Side-chain swaps in a nanobody against a Rap1a immunity protein domain-containing protein

Target, from Alphaproteobacteria (possibly one domain of the protein): MKNLIIGTLLLCITIISKPSYSQGNPEDQYRQMGGVVGLTELCFETKELETALFQQVGNVFYTSPEMGRVMFELLYVYFDSYEVAKSKKVIWNGTLQAYNTNIFDCSEENKTVIKSFEQQLIAGLK

Starting nanobody, the binder: QVQLVESGGGLVQAGGSLRLSCAASGSLSRVLARGWYRQAPGKQRELVAAIFKKGNLIYADSVKGRFTLSRDNAKNTVYLQMNSLKPEDTAVYYCNVRKPEEYWGQGTQVTVSS

Backbone model:
């Protein structure tokens, strides 16, 4: 029941935090974002996180075409994770380097948690 | 594995419009993104607009509000509607498809006279 909440919270903290040490590689971060967007879309009609992400992607392409190519590689991972979340209702756990095994559902508890993670990720992109 | 054919380029006066088309054939499953790049003489090729698998759109700041990228999945075609054209838009425009690999069209010349 509580496994997605715990794993998702830890990954969201590591993605949006700016700690003294790196919390993971960029692929894990984009994989988690794709999962959060995918799970959020199961329960809500929001596009806020994805809109914010693609504004940032556009800014990178404007200022650095070379970094834009790196961003394409990361978006491949993002879209793959999004599809897994939509079809299998699971999310990537970067600490375990695996998708979790608990199936996400739209209970009120899970809806509250996933919406909070979406907002944290949006804040971290600004 | 993917072939791209651009059309719609040409000569146009400033303030005018053109519509570029890029028809794709071959293996189009798992395409990440489709879009347009341009290269003016003596400059690096730059992104103009891209549309991602889910329909998310990106535009270069220099074309925002003037250019519109769209797609017709039934025809495997993307379109770039270019309005309010300026001389600085003069370039060869290249259609692009991103899978794991990149595929490019042959390029179509757009020339905007003052």
């Amino acid at each position: 029941m509580k496994n997605l909440i715990i794993g998702t919270l830890l990954l969201c903290i590591t993605i949006i935090s700016k700690p003294s040490y790196s919390q993971g590689n960029p692929e894990d971060q984009y994989r988690q974002m794709g999962g959060v967007v995918g799970l959020t879309e199961l329960c809500f009609e929001t596009k806020e996180l994805e809109t914010a992400l693609f504004q940032q992607v556009g800014n990178v392409f404007y200022t650095s075409p070379e970094m834009g190519r790196v961003m394409f590689e990361l978006l491949y991972v993002y879209f793959d994770s999004y599809e897994v979340a939509k079809s299998k209702k699971v999310i990537w756990n970067g600490t375990l380097q695996a998708y979790n095994t608990n199936i996400f559902d739209c209970s009120e508890e899970n809806k509250t948690v996933i919406k909070s993670f979406e907002q944290q990720l949006i804040a971290g992109l600004k | 594995q993917v072939q791209l054919v651009e059309s719609g380029g040409g000569l146009v006066q400033a303030g005018g419009s053109l519509r570029l088309s890029c028809a794709a054939s071959g293996s189009l499953s798992r395409v990440l993104a489709r879009g347009w790049y341009r290269q003016a003489p003596g400059k690096q090729r730059e992104l103009v607009a891209a549309i991602f698998k889910k329909g998310n759109l990106i535009y270069a700041d220099s074309v925002k509000g003037r250019f519109t990228l769209s797609r017709d999945n039934a025809k495997n075609t993307v379109y770039l509607q270019m309005n309010s054209l300026k001389p600085e838009d003069t370039a060869v425009y290249y259609c692009n498809v991103r899978k794991p690999e990149e595929y490019w069209g042959q390029g179509t010349q757009v020339t905007v006279s003052s």

The site is mostly helical. It combines a hydrophobic surface, including target Phe54, Phe61, Phe72, Leu75, Tyr76 and Phe79, with acidic residues such as Glu41, Glu50, Glu73 and Asp80. The starting binder meets it through all three CDR loops and part of its framework. Residues are numbered sequentially along each chain, without an antibody numbering scheme.

All structures and binding outcomes here are computed, with no affinity measurements behind them. Each trial alters the running best, initially the starting nanobody, and is compared with it.

Trial 1. Problem: Binder Phe52, in CDR2, lies against target Phe54, Phe72, Leu75 and Phe79, while binder Ile58 touches target Phe54. What does F52R+I58P do? Solution: The variant is predicted to bind more weakly, and no reliable pose emerges. A charge among hydrophobic residues could be costly, as could proline's constraint on the backbone, but the two effects cannot be separated.

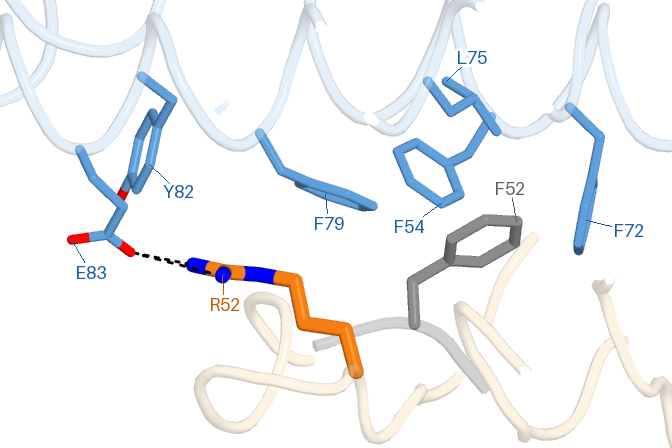
F52R beside target Phe54, Phe72, Leu75 and Phe79, with the old side chain gray, the new one orange and target residues blue. Only one of the repeated predictions is pictured each time, with dashes for its possible hydrogen bonds; the text goes by what most predictions agree on, which may be fewer bonds.

Trial 2. Problem: Near binder Phe52 and its hydrophobic partners, CDR2 residue Asn56 hydrogen-bonds to target Glu50 and touches target Phe54. How does F52R+N56R fare? Solution: Weaker binding is predicted, again with an uncertain placement. Although the site has acidic residues, arginines at these positions may be too long and polar to fit.

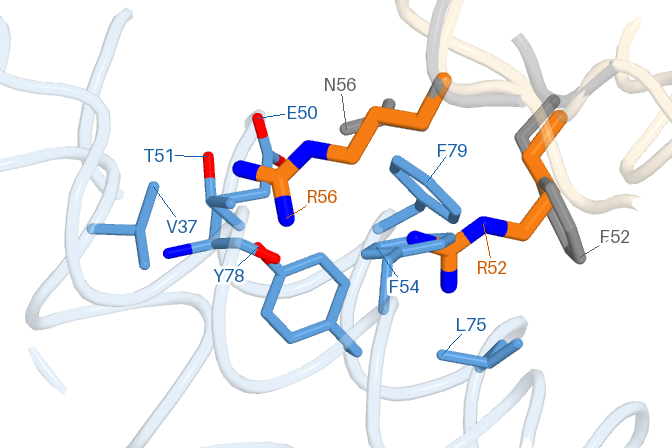
F52R+N56R laid onto the earlier design's pose, near target Glu50, Phe54, Leu75 and Phe79.

Trial 3. Problem: Binder Lys53, in CDR2, forms a salt bridge with target Glu83, and CDR3 residue Glu102 has no steady partner. What follows from K53S+E102D? Solution: The variant is predicted to bind about as tightly as before. Ser53 only grazes target Phe79 and Glu83, Asp102 brushes target Tyr76, and binder Lys54 now lies near the like charge of target Lys47. The lost salt bridge seems to contribute little.

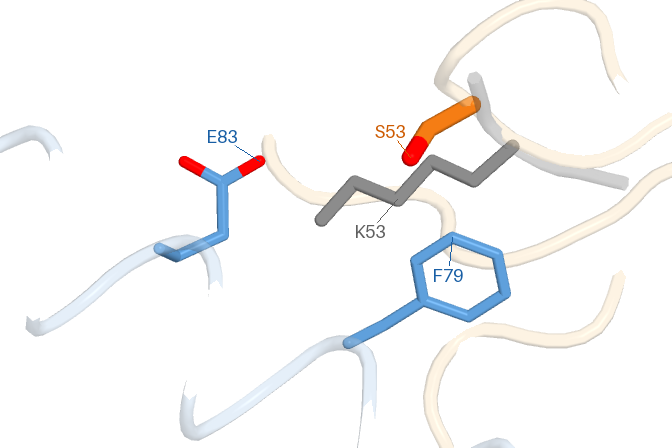
K53S with target Phe79 and Glu83.

Trial 4. Problem: F52Y adds a hydroxyl to the binder ring that sits among target Phe54, Phe72, Leu75 and Phe79. What is the effect? Solution: This single swap is predicted to weaken binding, and it yields no dependable pose. The hydroxyl probably lacks room or a hydrogen-bond partner in these nonpolar surroundings.

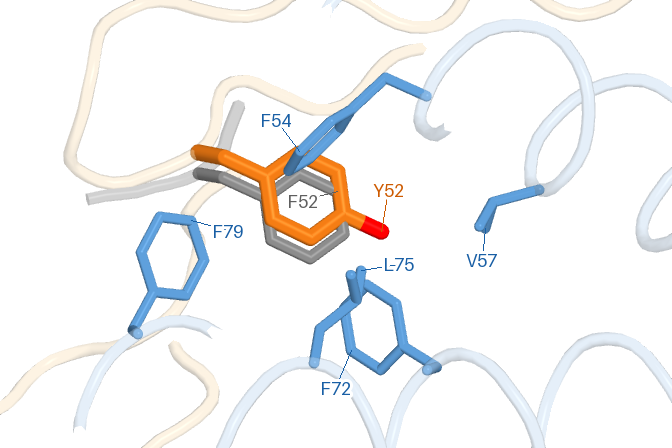
F52Y among target Phe54, Val57, Phe72, Leu75 and Phe79.

Trial 5. Problem: Binder Lys54, in CDR2, makes salt bridges with target Glu41 and Glu50 and rests against Phe79 and Tyr82. What happens when K54G removes its side chain? Solution: Predicted binding is essentially unchanged. Gly54 keeps only a faint contact with target Phe79. Elsewhere, binder Glu102 pairs with target Arg69, and binder Arg98 meets target Phe72 while nearing Arg69's like charge. These adjustments may offset the loss, or lysine's bridges may barely repay the cost of shedding water.

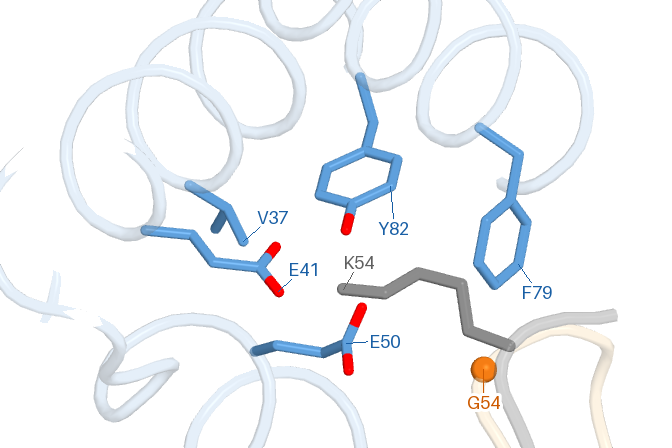
K54G near target Glu41, Glu50, Phe79 and Tyr82.

Trial 6. Problem: The same binder Lys54 spans target Glu41 and Glu50, alongside Phe79 and Tyr82. How does K54R compare? Solution: It is predicted to bind much more tightly and becomes the running best. Arg54 retains those contacts and adds a hydrogen bond to target Tyr82. Its broad, flat guanidinium group can probably serve the acids and the tyrosine together better than lysine's amine can. Binder Leu32 also gains target Phe72 and Leu75, and binder Lys53 settles on target Phe79. The gain comes even though binder Ile58 leaves target Phe54 and the salt bridges to target Glu83 and Glu73 disappear.

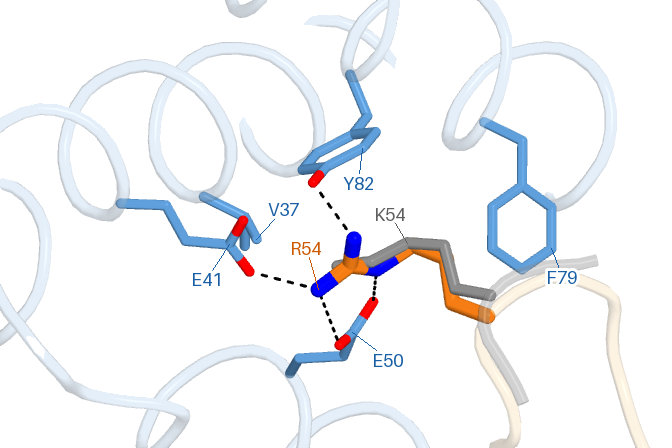
K54R with target Glu41, Glu50, Phe79 and Tyr82.

Trial 7. Problem: Binder Lys53 now leans on target Phe79. What does K53P change? Solution: The prediction is for about the same binding, so the running best stands. Pro53 touches the same ring, suggesting that this contact needs only a little hydrocarbon surface and no charge.

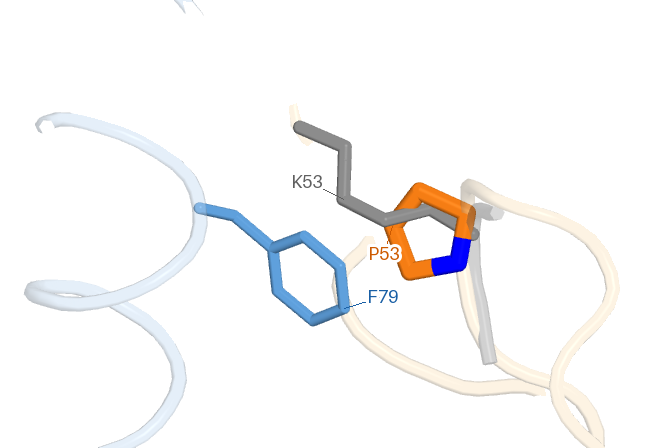
K53P beside target Phe79.

Trial 8. Problem: In the running best, binder Asn56 contacts target Phe54, and CDR3 residue Pro100 has no steady contact. What comes of N56H+P100G? Solution: This pair is predicted to bind much more weakly. His56 meets target Glu50 and Phe54, Gly100 skims target Tyr76, and the salt bridges to target Glu83 and Glu73 return. These contacts do not explain the loss. Histidine may fit poorly, but neither swap is isolated.

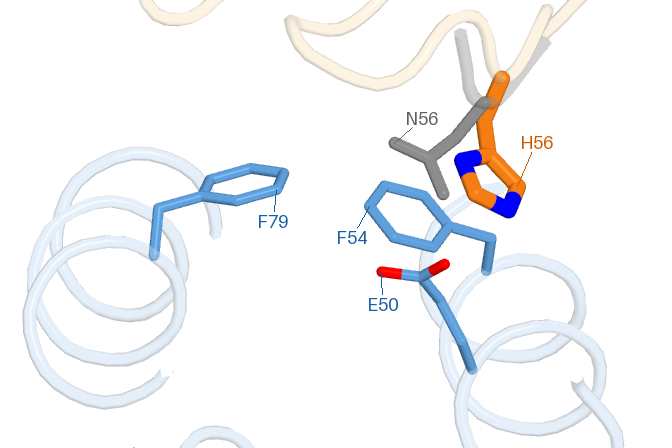
N56H with target Glu50, Phe54 and Phe79.

Trial 9. Problem: Binder Arg30, in CDR1, rests on and hydrogen-bonds to target Tyr76 and forms a salt bridge with Asp80. Binder Arg98, in CDR3, lies on target Phe72. What is the result of R30G+R98P? Solution: The variant is predicted to bind more weakly, and its pose shifts. Gly30 scarcely reaches target Tyr76, while Pro98 stays on target Phe72. Binder Leu32 trades target Phe72 and Leu75 for Tyr76, and binder Lys99 engages target Glu73 and Tyr76. Losing Arg30's anchoring or constraining CDR3 could each account for the decline.

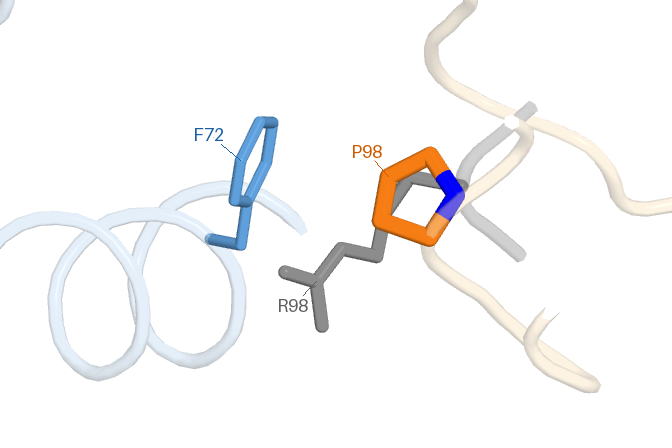
R98P beside target Phe72.

Trial 10. Problem: N56S shortens the binder side chain that touches target Phe54 while keeping it polar. How does the design respond? Solution: Much weaker binding is predicted. Ser56 still touches target Phe54 and even hydrogen-bonds to target Glu50, but binder Arg54 no longer nestles against Glu50, and binder Leu32 loses target Leu75. Asparagine's particular size and shape may help seat the surrounding residues.

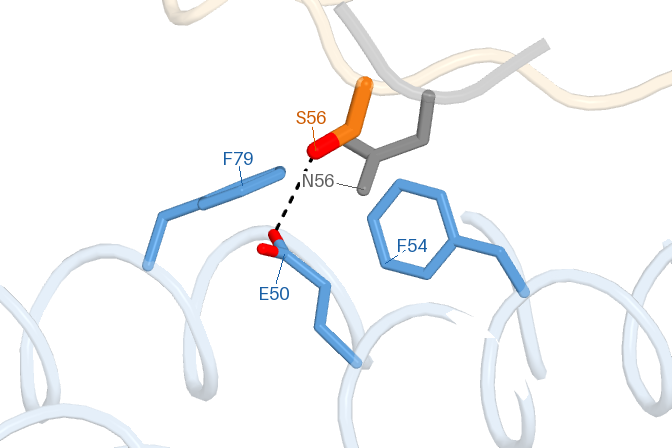
N56S with target Glu50, Phe54 and Phe79.

Trial 11. Problem: Binder Leu32, in CDR1, fits against target Phe72, Leu75 and Phe79. What does the larger side chain of L32W do? Solution: The swap is predicted to make the binder bind more weakly. Trp32 keeps those partners and adds target Tyr76, and binder Ile58 gains target Phe54 and Val57, while binder Lys53 leaves target Phe79. The bulky ring may disturb the fit despite touching more of the target.

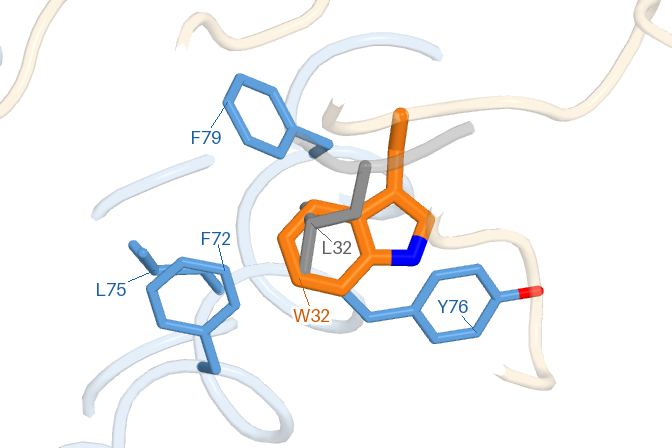
L32W against target Phe72, Leu75, Tyr76 and Phe79.

Trial 12. Problem: Binder Phe52 is now surrounded by target Phe54, Phe61, Phe72, Leu75 and Phe79, and binder Pro100 lacks a steady partner. How does F52A+P100Q fare? Solution: It is predicted to bind far more weakly. Of those target residues, Ala52 reaches only Phe54 and Phe79, and binder Ile58 changes partners nearby. Gln100 gains contact and a backbone hydrogen bond with target Tyr76. A gap left by the missing ring is a plausible cause, consistent with trial 4's sensitivity at this position, though the swaps come together.

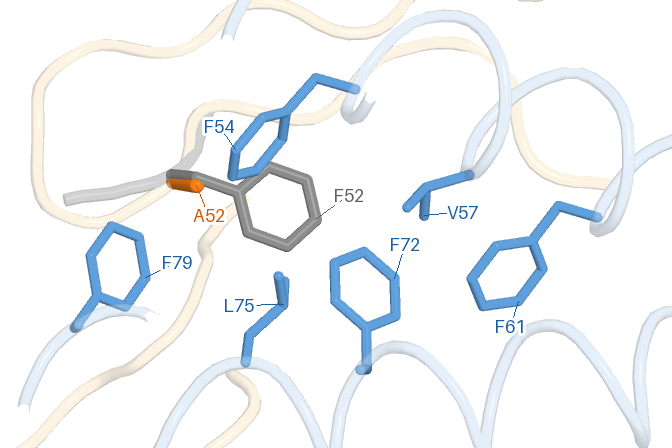
F52A among target Phe54, Phe61, Phe72, Leu75 and Phe79.

Trial 13. Problem: Binder Ala33, in CDR1, makes only glancing contact with target Phe72. What follows from A33R? Solution: The computed result is weaker binding. Arg33 lies on target Phe72, but binder Leu32 and Arg98 both lose that ring, and binder Ile58 moves off target Phe61. The long side chain appears to displace useful neighbors.

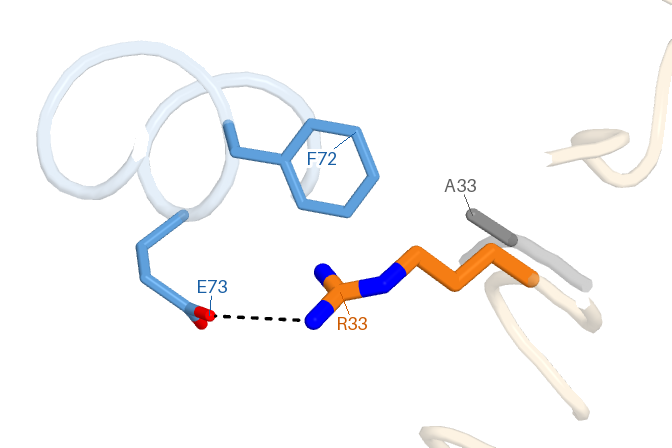
A33R near target Phe72 and Glu73.

Trial 14. Problem: Binder Arg30 engages target Tyr76 and Asp80, and binder Asn56 touches target Phe54. What does R30I+N56R do? Solution: The variant is predicted to bind much more weakly, with no trustworthy pose. Isoleucine cannot form Arg30's salt bridge, and arginine may crowd position 56. Either could be responsible.

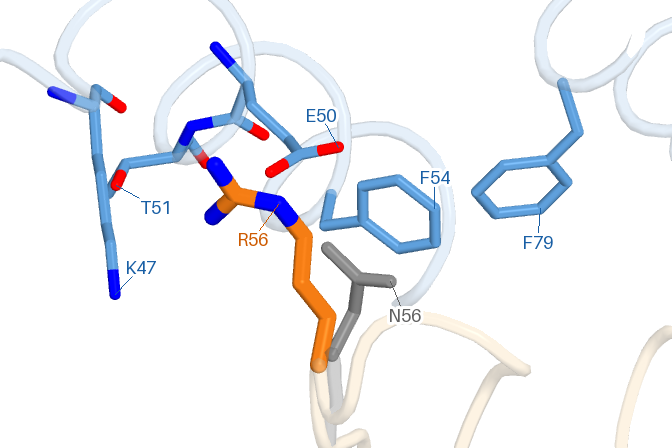
N56R laid onto the earlier design's pose, near target Lys47, Glu50, Phe54 and Phe79.

Trial 15. Problem: In CDR3, binder Arg98 rests on target Phe72, while Pro100 has no lasting contact. What is the effect of R98Y+P100W? Solution: Tighter binding is predicted, making this the running best. Tyr98 lies against target Phe72 and Tyr76. Trp100 also meets Tyr76 and forms a backbone hydrogen bond with it, and binder Arg30 and Leu32 add contacts to the same residue. Fuller coverage of these target rings probably helps, although the credit cannot be divided between the swaps.

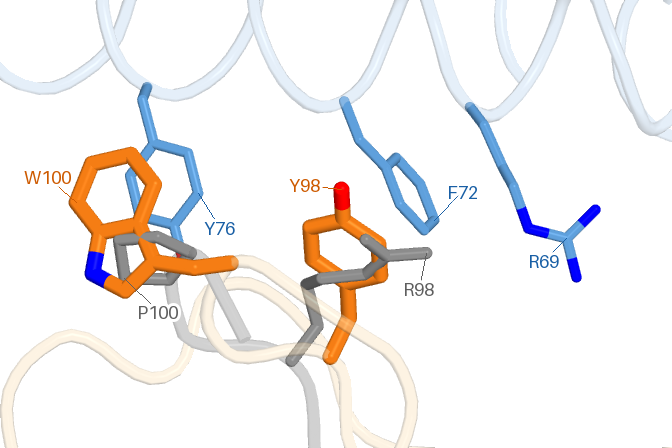
R98Y+P100W with target Arg69, Phe72 and Tyr76.

Trial 16. Problem: Binder Arg34, in CDR1, has no steady target contact, and binder Trp100 meets target Tyr76 through both ring and backbone. What comes of R34M+W100G? Solution: The pair is predicted to bind more tightly and is carried forward as the running best. Met34 likewise has no steady partner, while Gly100 keeps the backbone hydrogen bond. The tryptophan ring therefore seems dispensable. The contacts do not explain the gain, which could come from either swap.

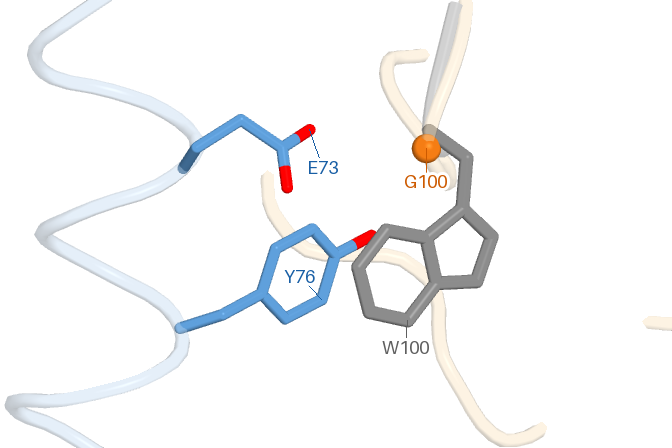
W100G near target Glu73 and Tyr76.

Trial 17. Problem: Binder Tyr59, in CDR2, makes no steady contact. Binder Tyr98 lies against target Phe72 and Tyr76 and now hydrogen-bonds to Glu73. How does Y59W+Y98N compare? Solution: Binding is predicted to be much weaker. Trp59 finds no steady partner, Asn98 retains only target Phe72, and binder Arg30 no longer rests on target Tyr76. Losing Tyr98's ring and hydroxyl is the likelier cause, though an indirect effect of Trp59 remains possible.

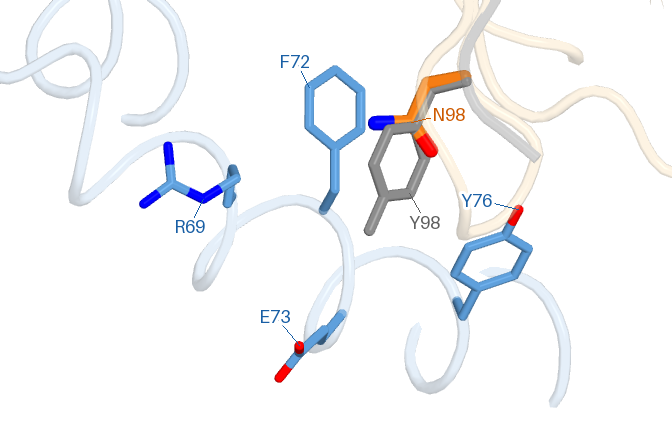
Y98N with target Arg69, Phe72, Glu73 and Tyr76.

The best design overall comes from trial 16 and differs from the start by R34M+K54R+R98Y+P100G. It is predicted to bind much more tightly than the starting nanobody, and its interface is modelled with confidence.

Final sequence: QVQLVESGGGLVQAGGSLRLSCAASGSLSRVLAMGWYRQAPGKQRELVAAIFKRGNLIYADSVKGRFTLSRDNAKNTVYLQMNSLKPEDTAVYYCNVYKGEEYWGQGTQVTVSS

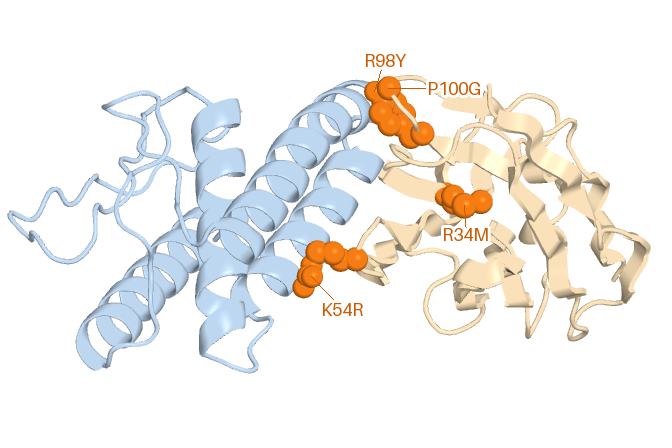
The whole final complex, with the target pale blue, the binder pale orange and the side chains that differ from the start as orange spheres.

For this target, the predictions favor a closely fitted hydrophobic center. Binder Phe52 and Leu32 cover target Phe72, Leu75 and Phe79, with Phe52 also reaching target Phe54. Binder Leu47 and Ile58 extend this surface to target Phe61, Val57 and Gly58.

Around that center, they favor arginine at binder position 54, engaging target Glu41, Glu50 and Tyr82, and asparagine at 56, beside target Glu50 and Phe54. With less certainty, because their swaps come in pairs, they support binder Arg30 for target Tyr76 and Asp80, and binder Tyr98 for target Phe72, Tyr76 and Glu73. Binder position 100 can bond to target Tyr76 through its backbone without a large side chain, and position 53 appears tolerant.

The predictions argue against adding polarity or removing the ring at binder position 52, enlarging 32 or 33, and replacing Asn56. Extra contacts and salt bridges alone are a poor guide here, since the fit of the neighboring residues appears to matter more.